The target is an SRPBCC family protein from leotiomyceta.

Target sequence: MVLEVISSVTEIVNVPIGEVWAVISSFGCERLWFPDMKSVDLKGYGIGSVRTYVFHEPGRIAWERLDYVDVENHVVRFAVFRNDLLTESVGTMKLKALDEGRTAFTWTAEVDLPEGLTKAQLQKELDPMFRGLIHAVAEAVKT

Starting binder sequence: NEPSLKTLYRVLYFYLFFGFSERLIREGFEELKDEFGFKSVEDFRRFLREQGPEVFREVREELR

Computed backbone of the complex, before any changes:
């Protein structure tokens, strides 16, 4: 297994960093901002805990293991895995305050690149997906 | 054929592992519908949902 950085997207959001952090560090509350999510079940606590996401799309389920949290530097790292298919990816969200009202939000995916797909193909789909998710977080703060 | 299998593989991968875009599903349907016999986008989405994991393994082996 060789993880490669396939996508790393940074968006500037007009939201103070503490408010963005409150959303992304509320593990188990992803239904508040993650599109199409029906439910989240959290097993365990802290590092090593696993979130099970069930989406409204029937049969779509994902597991995320929390691997790292750095409150001081605003970093969250998690492994995403699917049952029997063995392809694994690692997500990292990092925030940096630009000033009192603006945050640089970086979402990075490291993927074990599957045979038959190229980095460019994956990045083409992942980049807009991450920009959308960052905006979904920012919108959740505003409500 | 092999280009169609690569398209199916890509759509299956994204559907199963990362979430998906409606654009990717619709584009995949338009490219694949005649060869694989999908009648509508909804038919294709049902296929991805119900048969996706098994077909993904099969296509991955075929493309090796």
């Amino acid at each position: 297994m060789v993880l490669e950085v396939i996508s790393s997207v940074t968006e500037i959001v007009n939201v103070p960093i503490g408010e963005v952090w409150a959303v992304i560090s509320s593990f188990g509350c992803e239904r508040l901002w993650f599109p199409d999510m029906k439910s989240v079940d959290l097993k365990g606590y802290g590092i090593g805990s696993v979130r099970t996401y069930v989406f409204h799309e029937p049969g779509r389920i994902a597991w995320e293991r929390l691997d790292y949290v750095d409150v001081e530097n605003h970093v969250v790292r998690f492994a995403v895995f699917r049952n029997d298919l063995l392809t694994e990816s690692v997500g990292t969200m990092k925030l940096k305050a630009l000033d009192e009202g603006r945050t640089a939000f970086t979402w990075t995916a490291e993927v074990d690149l599957p045979e038959g797909l190229t980095k460019a193909q994956l990045q083409k789909e992942l980049d807009p997906m991450f920009r959308g998710l960052i905006h979904a977080v920012a919108e959740a703060v505003k409500t | 054929n092999e280009p169609s299998l690569k398209t199916l593989y890509r759509v299956l991968y994204f559907y199963l592992f990362f979430g998906f875009s409606e654009r990717l599903i619709r584009e995949g349907f338009e490219e694949l519908k005649d060869e694989f016999g999908f009648k509508s986008v909804e038919d294709f989405r049902r296929f991805l949902r119900e048969q996706g994991p098994e077909v993904f393994r099969e296509v991955r082996e075929e493309l090796r």

All structures and binding outcomes here are computed predictions, not measurements.

## Design 1

The binder's Phe14, in helix 1, touches target Leu122, Glu125 and Leu126, and its loop residue Phe18 touches target Ser89, Val111 and Leu126. What do Phe14Ile and Phe18Tyr do?

Prediction: Predicted affinity is about the same, so the starting binder remains the running best. Ile14 gives up target Leu126, while Tyr18 meets Leu122, Leu126 and Met129 and hydrogen-bonds through its backbone to target Arg60. Gains and losses may cancel.

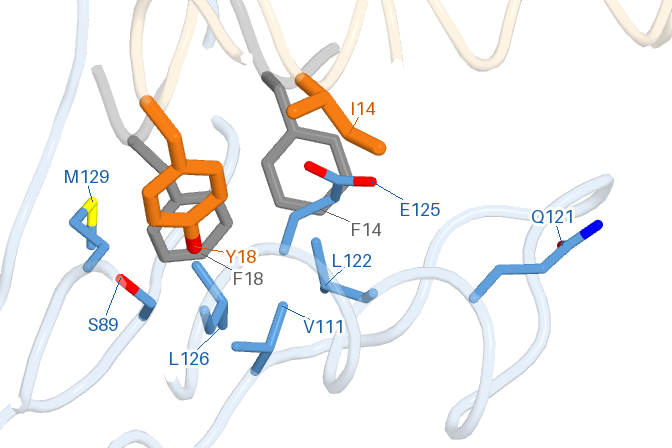
Phe14Ile and Phe18Tyr near target Leu122 and Leu126, with old side chains gray, new ones orange and target residues blue. These views use one predicted model apiece and draw its polar contacts as dashes; the discussion ignores those that don't recur across predictions.

## Design 2

Neither Glu31 in binder helix 2 nor Gln51 in helix 3 steadily touches the target. How do Glu31Tyr and Gln51Asn fare?

Prediction: The calculation disfavors the pair and finds no reliable binding arrangement. Interface contacts do not explain the loss.

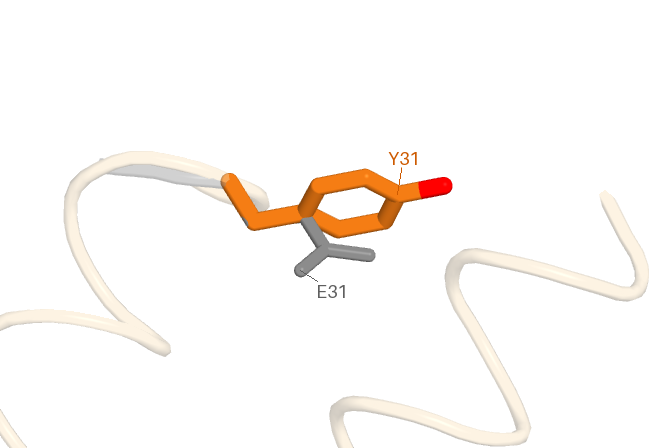
Glu31Tyr overlaid on the earlier pose, with no target residue near enough to draw.

## Design 3

In binder helix 1, Arg10 rests on target Leu117, and Tyr13 on target Thr87, Pro114, Leu117 and Leu122. What follows from Arg10Ile and Tyr13Phe?

Prediction: Predicted affinity is much higher, and this becomes the running best. Ile10 touches target Leu117 and Gln121, Phe13 touches Val111 and Leu122, and binder Lys6 gains a hydrogen bond to the target's Gly116 backbone. Both mutations remove polar groups, which probably suits this largely nonpolar patch, though their contributions cannot be separated.

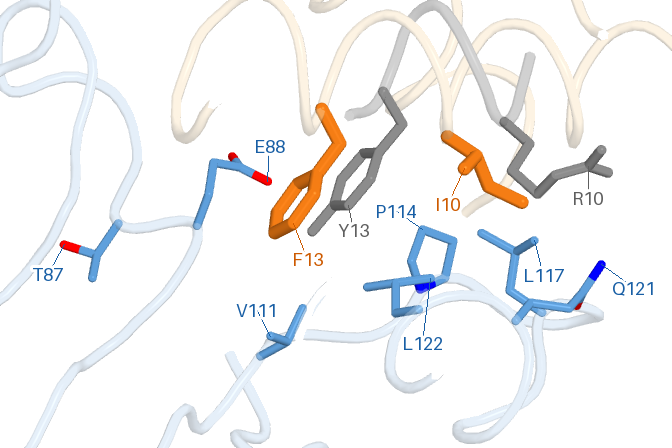
Arg10Ile and Tyr13Phe beside target Val111, Leu117, Gln121 and Leu122.

## Design 4

Binder Phe14 and Phe18 now both contact target Leu126 and Met129, among other residues. What happens with Phe14Tyr and Phe18Ser?

Prediction: The design is strongly disfavored by the calculation and cannot be placed with confidence. Serine removes a large ring and tyrosine adds a hydroxyl near nonpolar side chains; either could be costly.

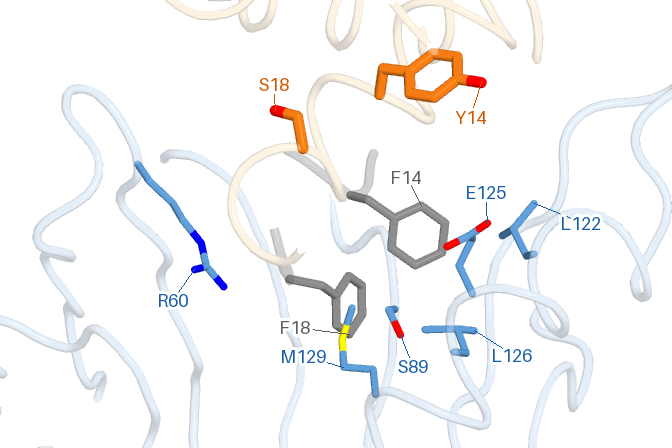
Phe14Tyr and Phe18Ser overlaid on the earlier pose, near target Ser89, Leu126 and Met129.

## Design 5

Binder Phe14 lies along the target helix from Leu122 to Met129, and Arg45, in binder helix 3, forms a salt bridge with target Glu57. What is the effect of Phe14Asn and Arg45Lys?

Prediction: Predicted affinity is lower. Asn14 keeps only target Glu125, Lys45 has no steady partner, and binder Phe18 loses its backbone hydrogen bond. Small, polar asparagine probably covers the helix poorly, but the missing salt bridge may also matter.

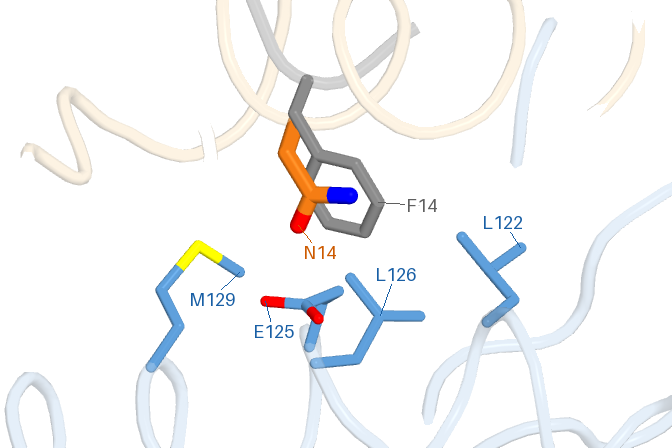
Phe14Asn facing target Leu122, Glu125, Leu126 and Met129.

## Design 6

In binder helix 3, Arg45 pairs with target Glu57 and Pro53 leans on target Arg82. How does the calculation treat Arg45Asn and Pro53Tyr?

Prediction: It strongly disfavors them, leaving the binding mode uncertain. Neutral asparagine cannot form the salt bridge, and tyrosine may be too bulky for the proline's place.

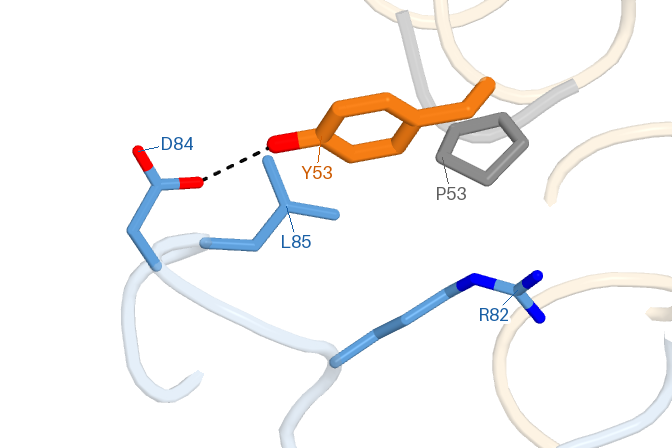
Pro53Tyr near target Arg82, Asp84 and Leu85.

## Design 7

Binder Tyr15, in helix 1, hydrogen-bonds to the backbone of target Pro58, a residue that Arg49 in binder helix 3 also touches. What comes of Tyr15Ile and Arg49Asn?

Prediction: Predicted affinity is far lower, and no dependable complex emerges. The shorter side chains plausibly fail to reach this target loop.

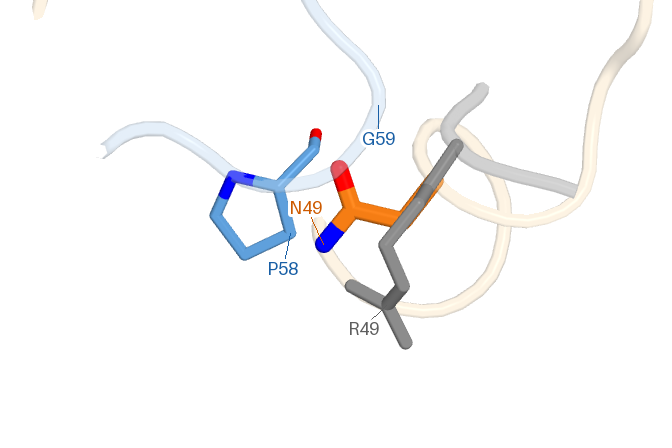
Arg49Asn beside target Pro58 and Gly59.

## Design 8

Lys6, in binder helix 1, touches target Leu117 and hydrogen-bonds to the Gly116 backbone, while binder Tyr15 bonds to target Pro58. How do Lys6Val and Tyr15Trp compare with the running best?

Prediction: The calculation favors them, and both are carried forward. Val6 keeps target Leu117, while Trp15 lies against target Glu57 and bonds through its backbone to target Arg60. Binder Leu63 also gains a backbone hydrogen bond with target Gly116. These gains appear to outweigh the bonds given up.

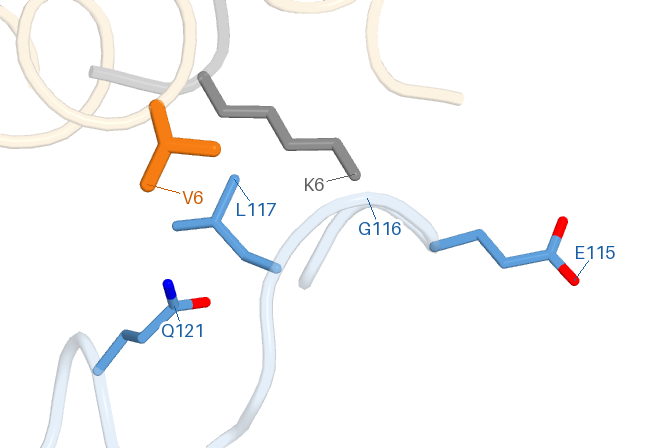
Lys6Val next to target Gly116 and Leu117.

## Design 9

The binder's loop residue Phe17 sits among target Val80, Phe81, Arg82, Leu85 and Glu88. Its Leu63, in helix 3, touches target Pro114, Gly116 and Leu117. What do Phe17Gln and Leu63Lys change?

Prediction: They leave predicted affinity much lower. Gln17 hydrogen-bonds to target Ser89 but retains only Val80 of its old neighbors. Lys63 keeps target Pro114 and moves its backbone bond to Glu115. The polar replacements seem unable to make up for the lost packing.

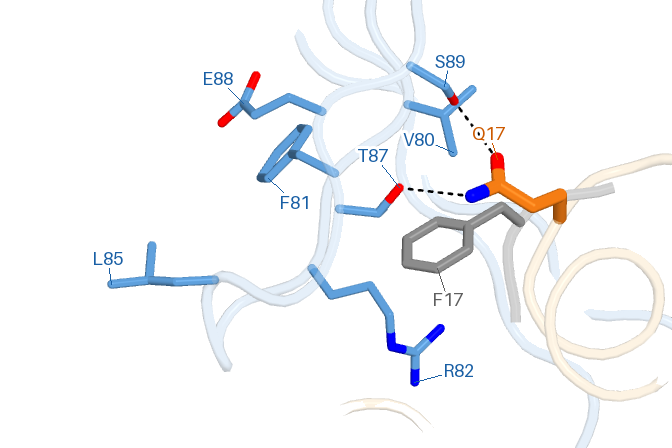
Phe17Gln among target Val80, Arg82, Leu85 and Ser89.

## Design 10

Binder Phe14 contacts target Glu125, Leu126 and Met129, and binder Arg45 still pairs with target Glu57. What about Phe14Arg and Arg45Lys?

Prediction: Predicted affinity is essentially unchanged, and the running best stands. Arg14 touches only target Met129, Lys45 holds the salt bridge this time, and binder Ile10 and Phe13 pick up target Glu125 and Leu126, respectively. Arginine's long carbon chain may replace part of the ring better than asparagine does.

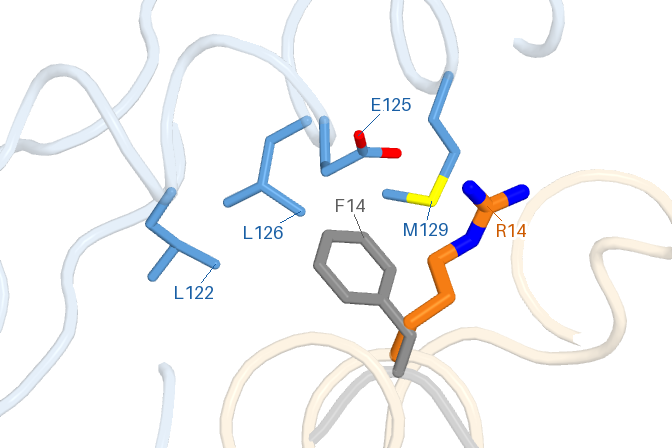
Phe14Arg facing target Glu125, Leu126 and Met129.

## Design 11

Binder Phe14 lies on the target helix around Leu126, while binder Pro53 now only grazes target Arg82, Asp84 and Leu85. How do Phe14Tyr and Pro53His fare?

Prediction: The pair is heavily disfavored by the calculation, with no trustworthy placement. As in Design 4, a hydroxyl at position 14 may fit poorly, but neither design isolates it.

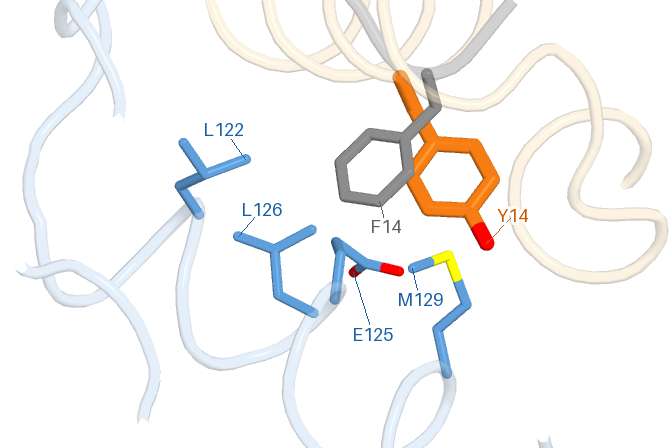
Phe14Tyr near target Leu122, Glu125, Leu126 and Met129.

## Design 12

Binder Phe13 touches target Val111 and Leu122, and the binder's last residue, Arg64, forms a salt bridge with target Asp112. What results from Phe13Trp and Arg64Met?

Prediction: The result is lower predicted affinity. The binder shifts, Trp13 adds target Leu86, Pro114 and Leu117, and Met64 trades the salt bridge for contact with target Glu115. Binder Trp15 loses its backbone bond. The larger ring may gain its contacts by displacing others.

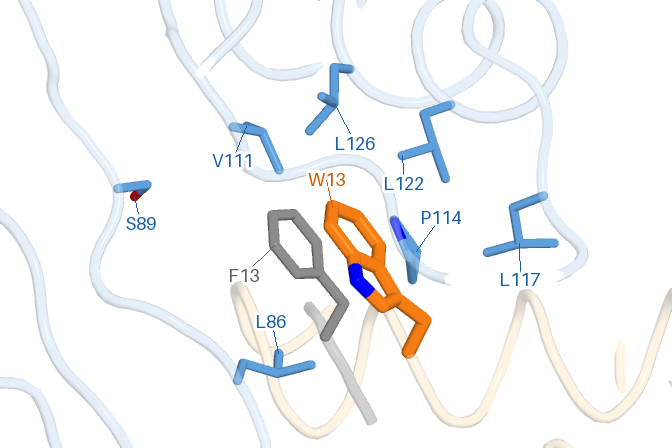
Phe13Trp among target Leu86, Val111, Pro114, Leu117 and Leu122.

## Design 13

In binder helix 1, Tyr9 covers target Pro114 and Leu117, and Phe14 covers target Glu125, Leu126 and Met129. What is expected of Tyr9Val and Phe14Glu?

Prediction: Predicted affinity is far lower, and the binder's position is unresolved. Glu14 could be repelled by target Glu125, and valine may be too short to cover the target loop.

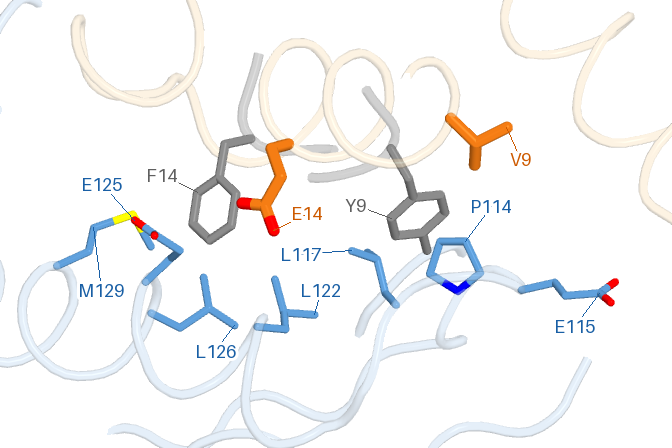
Tyr9Val and Phe14Glu near target Pro114, Leu117 and Glu125.

## Design 14

The binder's loop residue Phe20 just brushes target Arg60, and binder Arg64 pairs with target Asp112. Where do Phe20Tyr and Arg64Phe lead?

Prediction: The calculation strongly disfavors this design and yields no convincing complex. As in Design 12, removing Arg64's charge may contribute, though an effect of Tyr20 cannot be excluded.

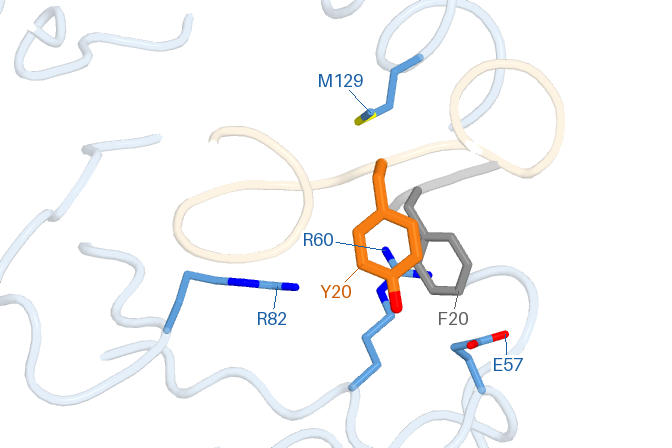
Phe20Tyr near target Glu57, Arg60, Arg82 and Met129.

## Design 15

Binder Phe17 nestles by target Val80, Arg82 and Leu85, and binder Arg45 bridges to target Glu57. What do Phe17Trp and Arg45Glu do?

Prediction: Predicted affinity is much lower. Trp17 relocates to target Leu86, Ser89, Val111 and Leu126, Glu45 sits near the equally negative target Glu57, and binder Trp15 loses its backbone bond. Repulsion and an oversized ring are both plausible causes.

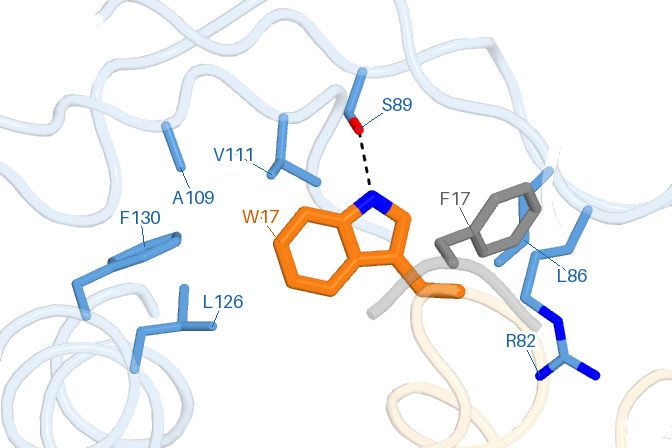
Phe17Trp among target Leu86, Ser89, Val111 and Leu126.

## Design 16

Binder Phe14 touches target Glu125, Leu126 and Met129, while Gly19, in the binder's loop, scarcely reaches target Arg60 and Met129. How do Phe14Met and Gly19Pro fare?

Prediction: Favored by the calculation, this becomes the running best. Met14 preserves the ring's contacts, and Pro19 meets target Phe34, Met129 and Leu133. Proline adds nonpolar surface and may stiffen the loop, although flexible methionine could share the credit.

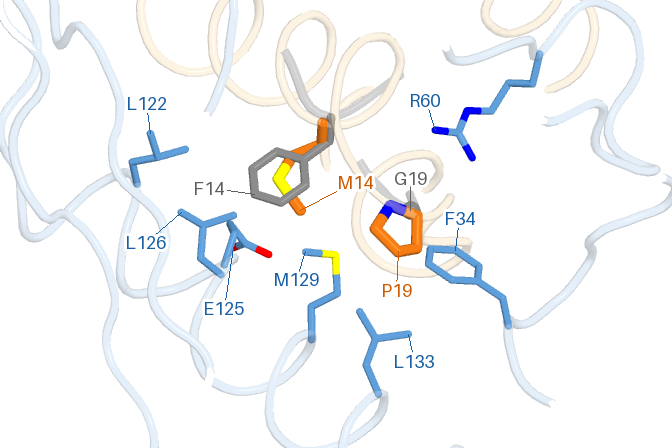
Phe14Met and Gly19Pro beside target Phe34, Leu126, Met129 and Leu133.

## Design 17

In the binder's loop, Phe18 contacts target Ser89, Ala109, Leu126, Met129 and Phe130, and Phe20 contacts target Glu57 and Arg60. What happens with Phe18Tyr and Phe20Pro?

Prediction: Predicted affinity is higher, and both mutations are kept. Tyr18 retains most of the packing and adds a hydrogen bond to target Ser89, while Pro20 rests on target Arg60. Tyr18 lacks that bond in Design 1, so its value may depend on its surroundings, here a probably stiffer loop.

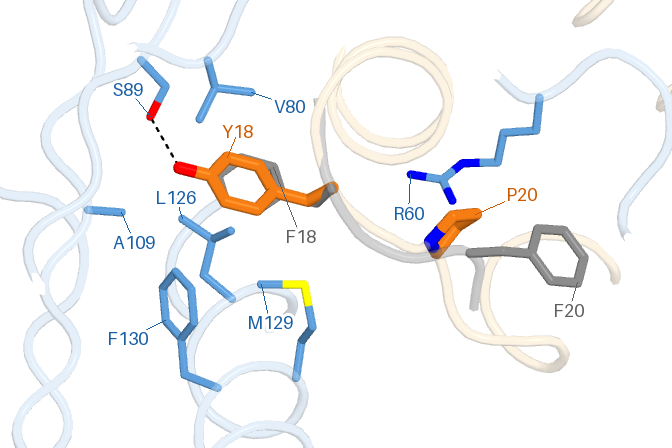
Phe18Tyr and Phe20Pro with target Arg60, Ser89, Leu126 and Phe130.

## Design 18

Binder Trp15 lies against target Glu57 and Arg60, and its helix neighbor Leu16 against target Arg82. What is the effect of Trp15Glu and Leu16Val?

Prediction: They are strongly disfavored by the calculation. Val16 keeps target Arg82, but Glu15 hardly reaches the target, and binder Phe17, Pro19 and Pro20 all lose contacts. Replacing the broad ring with an acid may unsettle the adjoining loop.

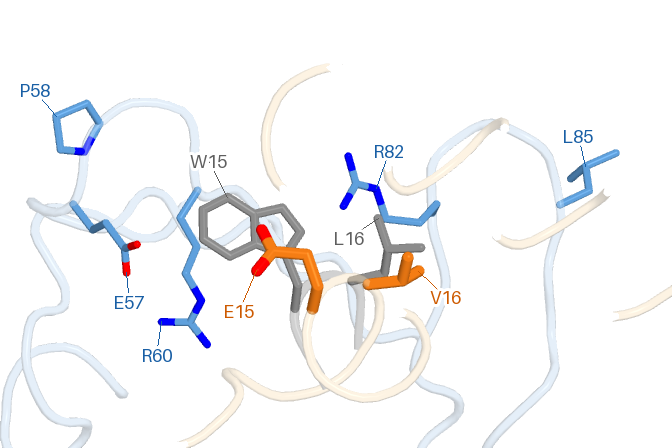
Trp15Glu and Leu16Val near target Glu57, Arg60 and Arg82.

## Design 19

Binder Ile10 touches target Leu117 and Gln121, and binder Trp15 touches target Glu57 and Arg60. What follows from Ile10Ala and Trp15Tyr?

Prediction: Much lower predicted affinity follows. Ala10 only grazes target Leu122, while Tyr15 keeps target Arg60 and bonds to the Pro58 backbone. Since earlier running bests carry Tyr15, lost packing at position 10 is a reasonable suspect, but both mutations may contribute.

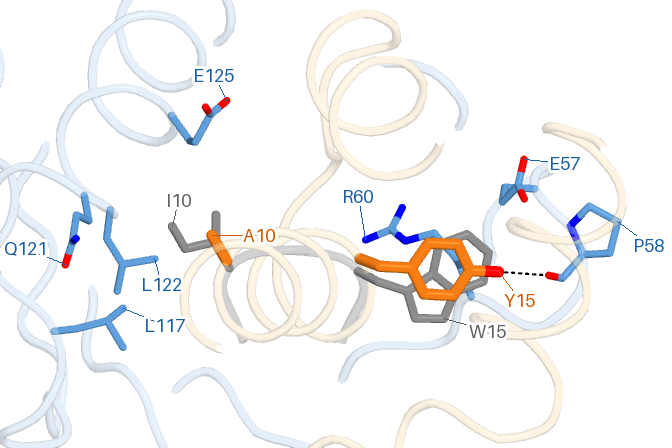
Ile10Ala and Trp15Tyr near target Pro58, Arg60, Leu117 and Gln121.

## What the target wants

The best overall is Design 17, with predicted affinity far higher than the starting binder's. It carries Lys6Val, Arg10Ile, Tyr13Phe, Phe14Met, Tyr15Trp, Phe18Tyr, Gly19Pro and Phe20Pro.

Final sequence: NEPSLVTLYIVLFMWLFYPPSERLIREGFEELKDEFGFKSVEDFRRFLREQGPEVFREVREELR

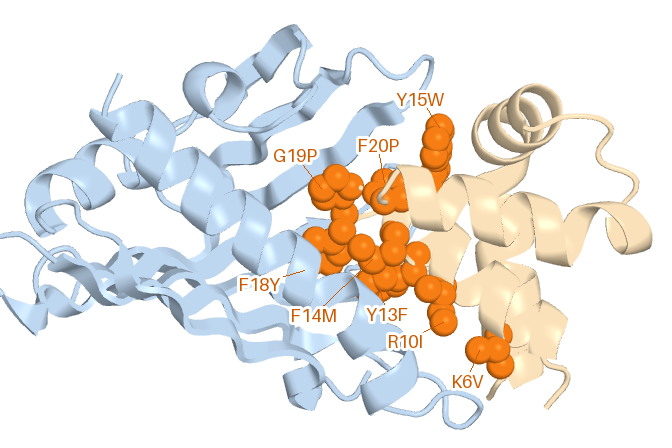
The final complex, with the target pale blue, the binder pale orange and mutated side chains as orange spheres.

The predictions favor a nonpolar face on binder helix 1: Val6, Ile10 and Phe13, alongside Tyr9, over the target's Val111, Leu117 and Leu122 patch, with Met14 against target Leu126. They also favor a broad ring at binder position 15 beside target Arg60. In the binder's loop, they prefer Phe17 by target Val80 and Leu85, Tyr18 bonding to target Ser89, and prolines at 19 and 20. Binder helix 3 supplies a positive charge at 45 for target Glu57, Leu63 for the target's Gly116 loop, and its own Arg60 for target Glu88 and Asp112.

Because the mutations come in pairs, individual preferences remain inferences. The predictions argue against acids at binder positions 14, 15 and 45, tyrosine or asparagine at 14, small side chains at 9, 10 and 18, tryptophan at 13 or 17, aromatic rings at 53, and loss of the charge at 64.